# Fitting a helical minibinder to the glycine cleavage system H protein

How can a binder cover exposed hydrophobic side chains when carboxylates, which are costly to strip of water, lie right beside them? That was the problem posed by this site on the glycine cleavage system H protein from Pseudomonadota.

The target: MSAVPDNLKYAKTHEWAKMEDDNIIRVGITDFAQEELGDLVYIELPELGRKVTAQEQCAVVESVKTASDLFSPVSGEVVAVNEALVDEPEQVNDDAYGTWLFCINANDPSELDALMNADAYQQMIEQ

The starting binder, 83 residues long: LRELERALERLKREAVRELQRIRSREDLERAHREFRRRAIQRFLRFLERGGDYDAGTRLLRRILREFRYEYMRRKAEVRAANQ

The two are predicted to dock like this:
């Protein structure tokens, strides 16, 4: 299991979020989450232009074992989706922290302050 | 592996034909989930019989991707017909 990066924020539902320029929030799932799911076979990404609220379900990842809903960490609009994952969902298994799923143009990026830092997330998954 | 491929291809063709009879977005979404469930179940039986995990997983991913293309195309047709 890879070390939890210090430069991200983390949801209880195992999304990671990275602040980029211009209120853009980049979202993926943690290495812990991909290990728990197993080999992914399908990823459902949100539609471009969709408006979401914080903690709204907007994506799905599916393995041979189970499916998991993914939630937006912030309120805003979907402005990018990682189209390569339609063809190669296994990229998430190969490098969870290097493989983003979607980007949100945040209405209020301070909503990230409600998420966990790396230390808090590490403590949560070690329980 | 060749038997799994034939079974999944047949399942996909049947599911694509069913998509053509569906006129609502909700029923299309349900059919897509059902197809994925059936495809995964067939793959799991292949594994129980000693099938190759890596080759089988690559095949399953391909079949799911191909069906998704057909599903999205049909979804667009239904959306246009309802406007």
């Amino acid at each position: 299991m890879s070390a939890v990066p210090d430069n991200l924020k983390y949801a209880k539902t195992h999304e990671w979020a990275k602040m980029e320029d211009d209120n853009i929030i980049r979202v993926g799932i943690t290495d812990f989450a991909q290990e728990e799911l197993g080999d992914l076979v399908y990823i459902e990404l949100p539609e471009l232009g969709r408006k979401v609220t914080a903690q709204e379900q907007c994506a799905v990842v599916e393995s041979v074992k189970t499916a998991s809903d993914l939630f937006s960490p912030v309120s805003g609009e979907v402005v990018a989706v990682n189209e390569a994952l339609v063809d190669e969902p296994e990229q998430v298994n190969d490098d969870a922290y290097g493989t983003w799923l979607f980007c949100i143009n945040a209405n209020d990026p301070s909503e990230l302050d409600a998420l966990m830092n790396a230390d808090a997330y590490q403590q949560m998954i070690e329980q | 592996l060749r038997e799994l491929e034939r079974a999944l291809e047949r399942l996909k063709r049947e599911a694509v034909r069913e998509l053509q009879r569906i006129r609502s977005r909700e029923d299309l979404e349900r059919a897509h989930r059902e197809f994925r469930r059936r495809a995964i179940q067939r793959f799991l039986r292949f594994l129980e019989r000693g099938g190759d995990y890596d080759a089988g997983t690559r095949l399953l991913r391909r079949i799911l991707r191909e069906f998704r293309y057909e599903y999205m195309r049909r979804k667009a047709e239904v959306r246009a017909a309802n406007q």

None of these binders was made or assayed; structures and outcomes alike were computed. Helices 2 and 3 of the binder faced the target, and each mutant was built on the best design so far, the working design.

## Mutant 1

We begin with L to I at position 64, in helix 3, where leucine rested against target V41. In this variant, the binder's predicted hold was much stronger, and it became the working design.

Isoleucine reached both V41 and Y42 of the target, suggesting that branching nearer the backbone fitted better. Elsewhere, binder R61 gained a salt bridge to target D39, while binder K75 and R79 lost theirs to target E47.

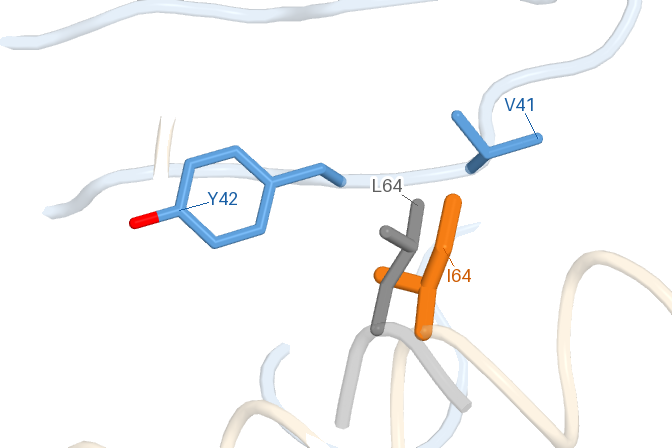
L to I at position 64 beside target V41 and Y42, with the old side chain gray, the new one orange and target residues blue. Each close-up shows one of several predicted models, with close polar atoms joined by dashes; some don't hold up in repeat predictions, and the text doesn't count them.

## Mutant 2

Next came R to Y at position 61, in helix 3. On the target, this arginine paired with D39 and E90, hydrogen-bonded to the L40 backbone, and lay against V41 and E90. Predicted binding deteriorated sharply.

No reliable pose emerged. A neutral, rigid ring presumably could not replace those polar interactions.

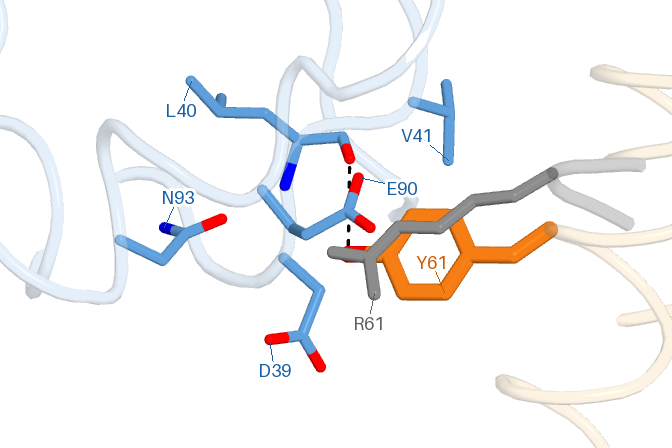
R to Y at position 61, with target D39, L40, V41, E90 and N93.

## Mutant 3

In helix 2, R to E at position 36 replaced an arginine that touched target Y42 and formed a salt bridge with target E62. The binder was now expected to bind far less readily.

Glutamate still touched both residues, but probably turned the attraction to E62 into repulsion.

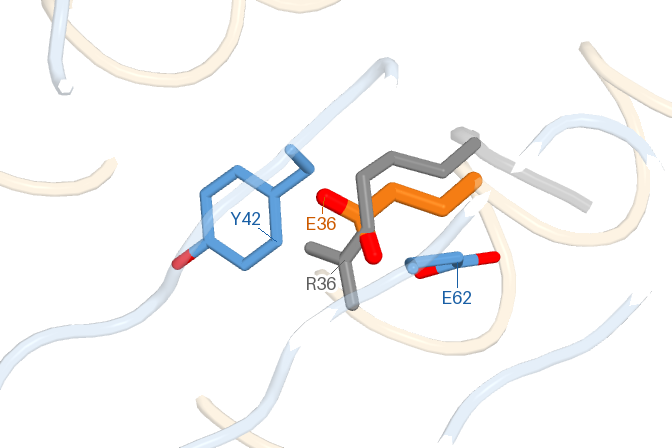
R to E at position 36, with target Y42 and E62.

## Mutant 4

Three substitutions came together: R to L at position 36, F to W at position 43, and R to A at position 61. The arginines had paired with target carboxylates, and the phenylalanine, in helix 2, had touched target V64. This binder was predicted to stick far worse than the working design.

Its placement was uncertain. Losing two positive charges was a plausible cause, though the three effects could not be separated.

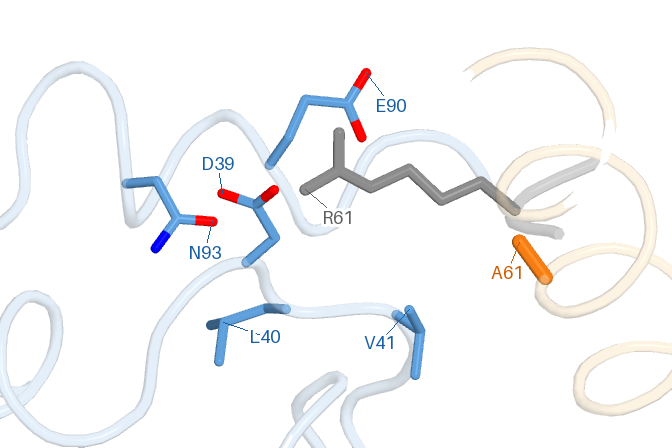
R to A at position 61, with target D39, L40, V41, E90 and N93.

## Mutant 5

I to M at position 64 changed the residue spanning target V41 and Y42. With methionine, modelled engagement was greatly impaired.

Only the V41 contact remained there. Binder R36 also stopped packing against target E62, and binder R68 against target Y42. The flexible, unbranched chain apparently seated this region less well.

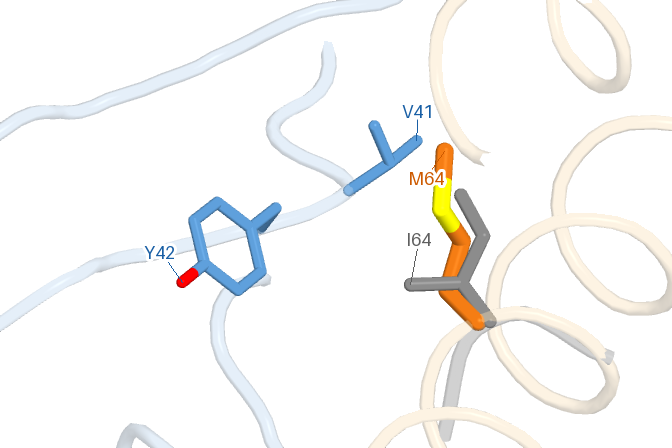
I to M at position 64, with target V41 and Y42.

## Mutant 6

R to K at position 36 put a different cation beside target Y42 and E62. The predicted hold was much weaker.

Lysine kept both contacts and the salt bridge, so these did not explain the loss. Perhaps arginine's reach or flat guanidinium group mattered.

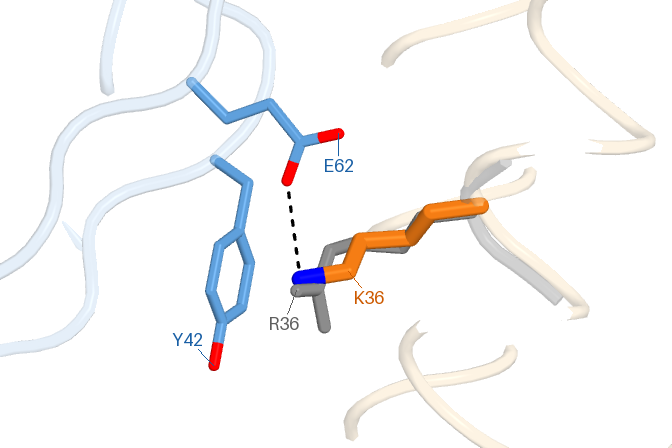
R to K at position 36, with target Y42 and E62.

## Mutant 7

R to G at position 61 removed the side chain linking target D39, L40, V41 and E90. Computed binding deteriorated severely.

Glycine made no lasting contact, and binder L60 lost touch with target V41. Besides giving up those interactions, glycine may have loosened the helix.

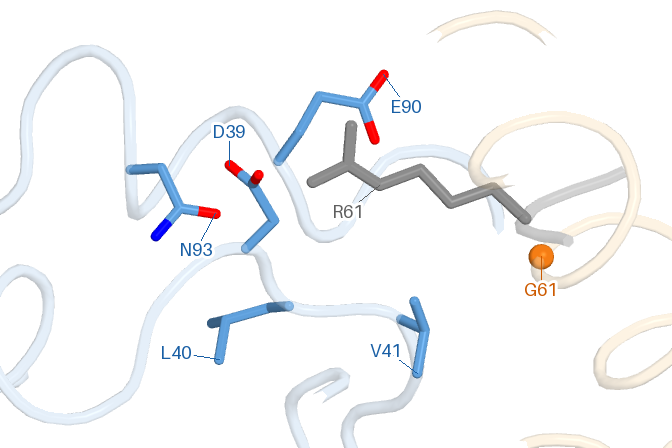
R to G at position 61, with target D39, L40, V41, E90 and N93.

## Mutant 8

R to I at position 36 placed a branched hydrocarbon where arginine met target Y42 and E62. The binder was now predicted to bind much less readily.

Isoleucine kept Y42 but lost E62. A regained salt bridge between binder K75 and target E47 evidently could not compensate.

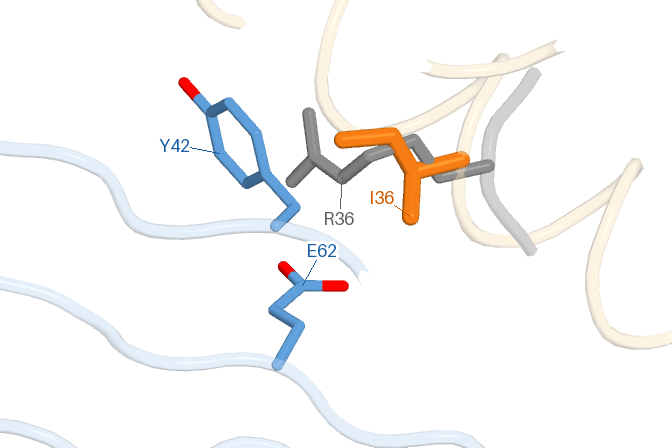
R to I at position 36, with target Y42 and E62.

## Mutant 9

R to M at position 61 exchanged the partner of target D39, L40, V41 and E90 for a long, neutral chain. This binder was expected to stick far worse than the working design.

Methionine lay against target V41, P89 and E90, and binder Y53 reached target V64. Packing seemed a poor replacement for the lost salt bridges and backbone hydrogen bond.

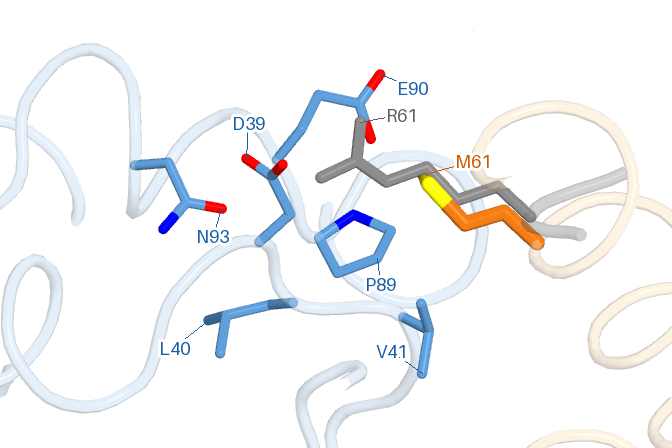
R to M at position 61, with target D39, L40, V41, P89, E90 and N93.

## Mutant 10

This mutant combined I to F at position 40, L to M at position 60, and R to K at position 61. On the target, the isoleucine had touched V64, the leucine V41, and the arginine the cluster around L40 and E90. Predicted engagement was badly impaired.

Without a dependable pose, crowding and altered hydrogen bonding remained guesses, and no single substitution could be blamed.

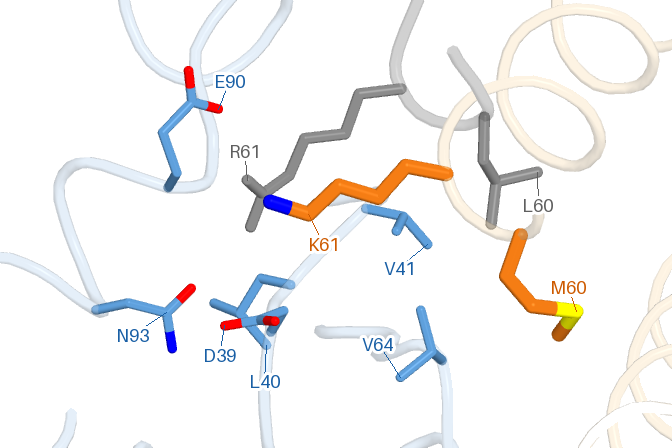
R to K at position 61 and L to M at position 60, with target D39, L40, V41, V64, E90 and N93.

## Mutant 11

T to L at position 57, in helix 3, replaced a threonine that only grazed target D39. The predicted hold was stronger, and this became the working design.

Leucine settled against D39. Its longer side chain probably filled spare room, and its preference for helices may have helped.

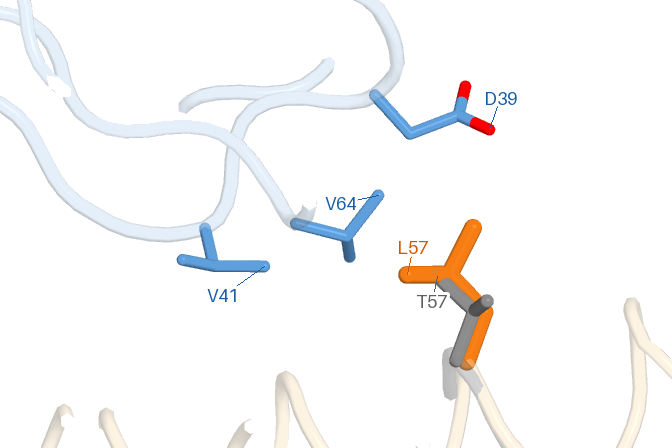
T to L at position 57, with target D39, V41 and V64.

## Mutant 12

R to N at position 61 shortened a residue that had by now added a hydrogen bond with target N93 to its earlier contacts. Modelled binding deteriorated greatly.

Asparagine only brushed target L40, V41 and E90. Though polar, it apparently lacked the necessary reach and charge.

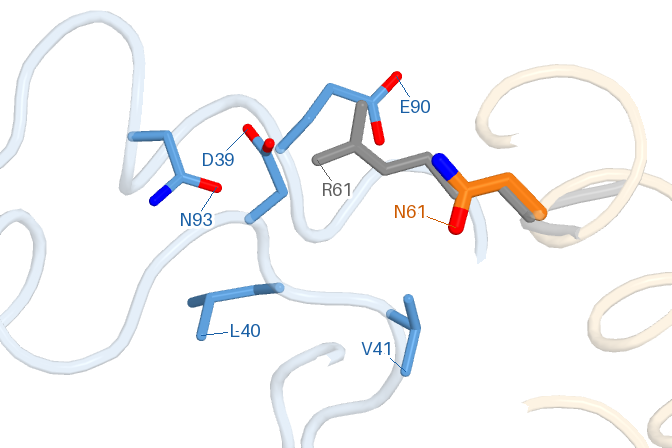
R to N at position 61, with target D39, L40, V41, E90 and N93.

## Mutant 13

Here, L to V at position 47, in helix 2, joined R to Y at position 68 and E to A at position 70, in helix 3. Only the arginine had steadily touched the target, at Y42 and V86. This binder was predicted to stick better than the working design, and all three substitutions were carried forward.

Tyrosine kept both contacts, while the other two positions still made none. Binder I40 gained target V41, and binder Y69 gained target V86. An aromatic ring may have suited this hydrophobic patch, but its contribution was not isolated.

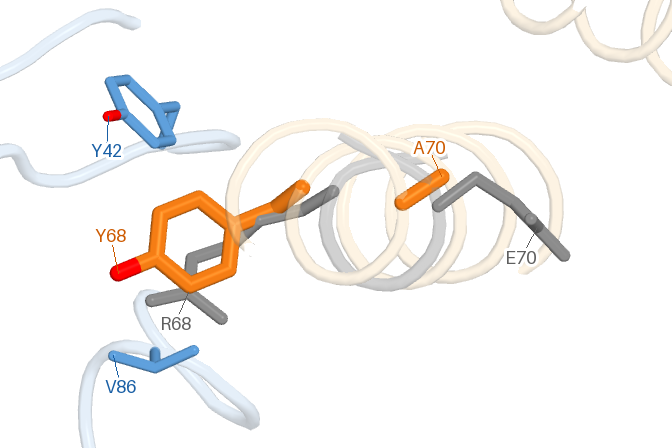
R to Y at position 68 and E to A at position 70, with target Y42 and V86.

## Mutant 14

R to N at position 65, in helix 3, replaced an arginine that leaned on target D87 and hydrogen-bonded to its backbone. The binder was expected to bind about as before, and the substitution was not kept.

Asparagine hydrogen-bonded to target D87 and the backbone of target V86, while binder Y69 lost its V86 contact. Gains and losses plausibly cancelled.

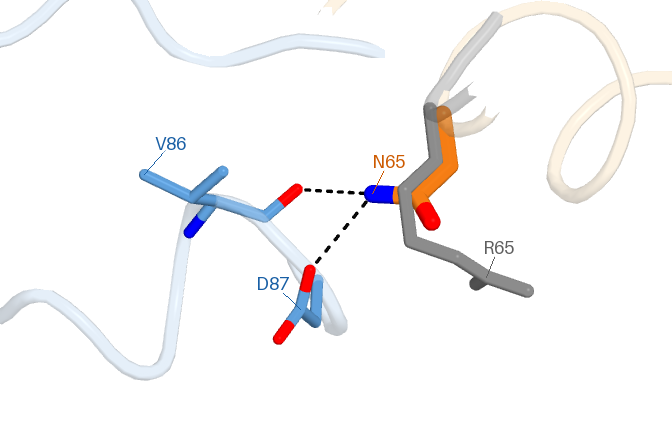
R to N at position 65, with target V86 and D87.

## Mutant 15

A to S at position 7 and A to G at position 15, both in helix 1, came with R to H at position 23, in a loop. None of the original residues had lasting target contact. Predicted engagement was roughly preserved, and the working design stayed as it was.

The replacements made no stable contacts either, which probably explained the result.

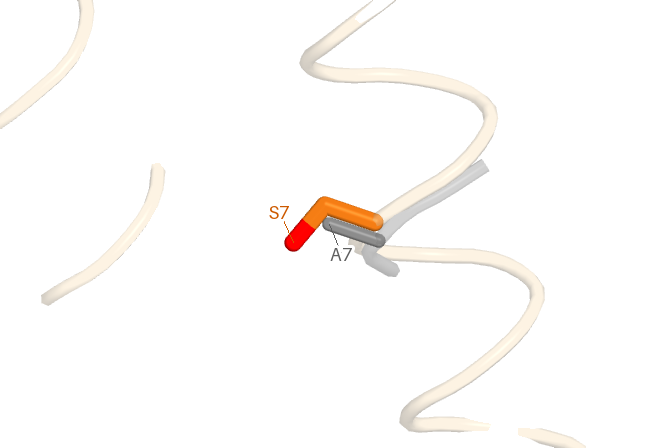
A to S at position 7, with no target residue near enough to draw.

## Mutant 16

I to F at position 64 put a ring where isoleucine met target V41 and Y42. The predicted hold was weaker.

Like leucine and methionine, phenylalanine touched only V41, and binder I40 lost that same target residue. Shape seemed to matter more than hydrophobic bulk.

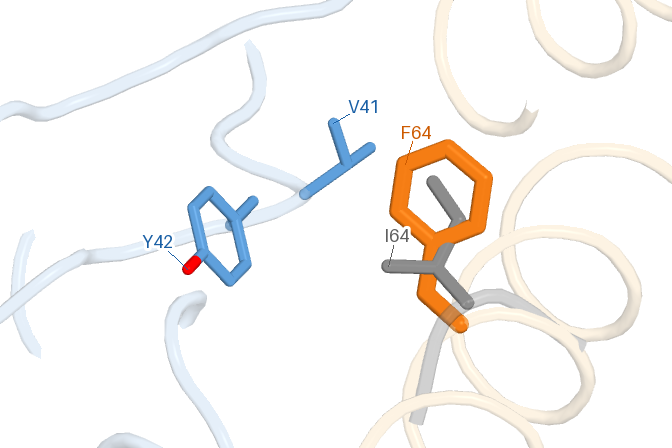
I to F at position 64, with target V41 and Y42.

## Mutant 17

R to A at position 36 trimmed the partner of target Y42 and E62 to a methyl group. Computed binding deteriorated.

Alanine kept Y42, but the E62 salt bridge vanished, a likely cause, and binder Y68 lost target Y42. Binder Y71 gained a hydrogen bond to target E44, whose negative charge now also lay near binder E29.

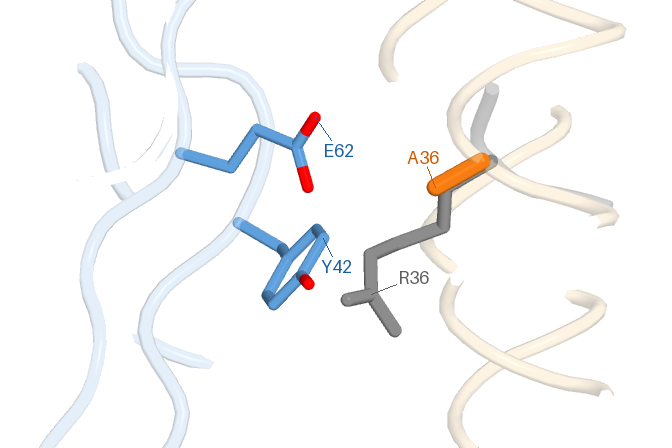
R to A at position 36, with target Y42 and E62.

## What this target wants from a binder

The best design overall was mutant 13, predicted to bind far better than the start. It differed from the start in carrying V47, L57, I64, Y68 and A70.

Its sequence: LRELERALERLKREAVRELQRIRSREDLERAHREFRRRAIQRFLRFVERGGDYDAGLRLLRRIIREFYYAYMRRKAEVRAANQ

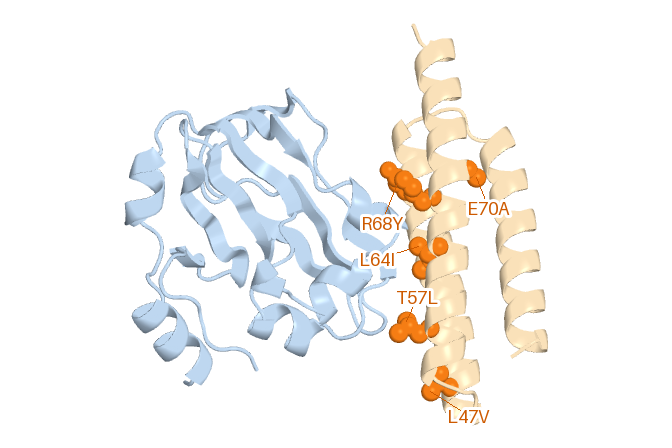
The final complex, with the target pale blue, the binder pale orange and side chains that differ from the start as orange spheres.

The predictions favored a closely fitted hydrophobic center. Binder I64 spanned target V41 and Y42, where leucine, methionine and phenylalanine all fared worse. Binder I40, F43 and L60 covered target V41 and V64, though none was varied alone. Leucine was preferred to threonine at position 57, beside target D39. Binder Y68, against target Y42 and V86, was favored only as part of a group.

Around that center, the predictions favored two binder arginines: R36 for target E62 and Y42, and R61 for target E90, N93 and the L40 backbone. Every mutant replacing either fared worse, even with lysine at position 36. By contrast, position 65 tolerated asparagine, and positions 7, 15 and 23 tolerated a joint change. The predictions argued against reversing or removing the two anchoring charges, or trading their polar contacts for packing alone.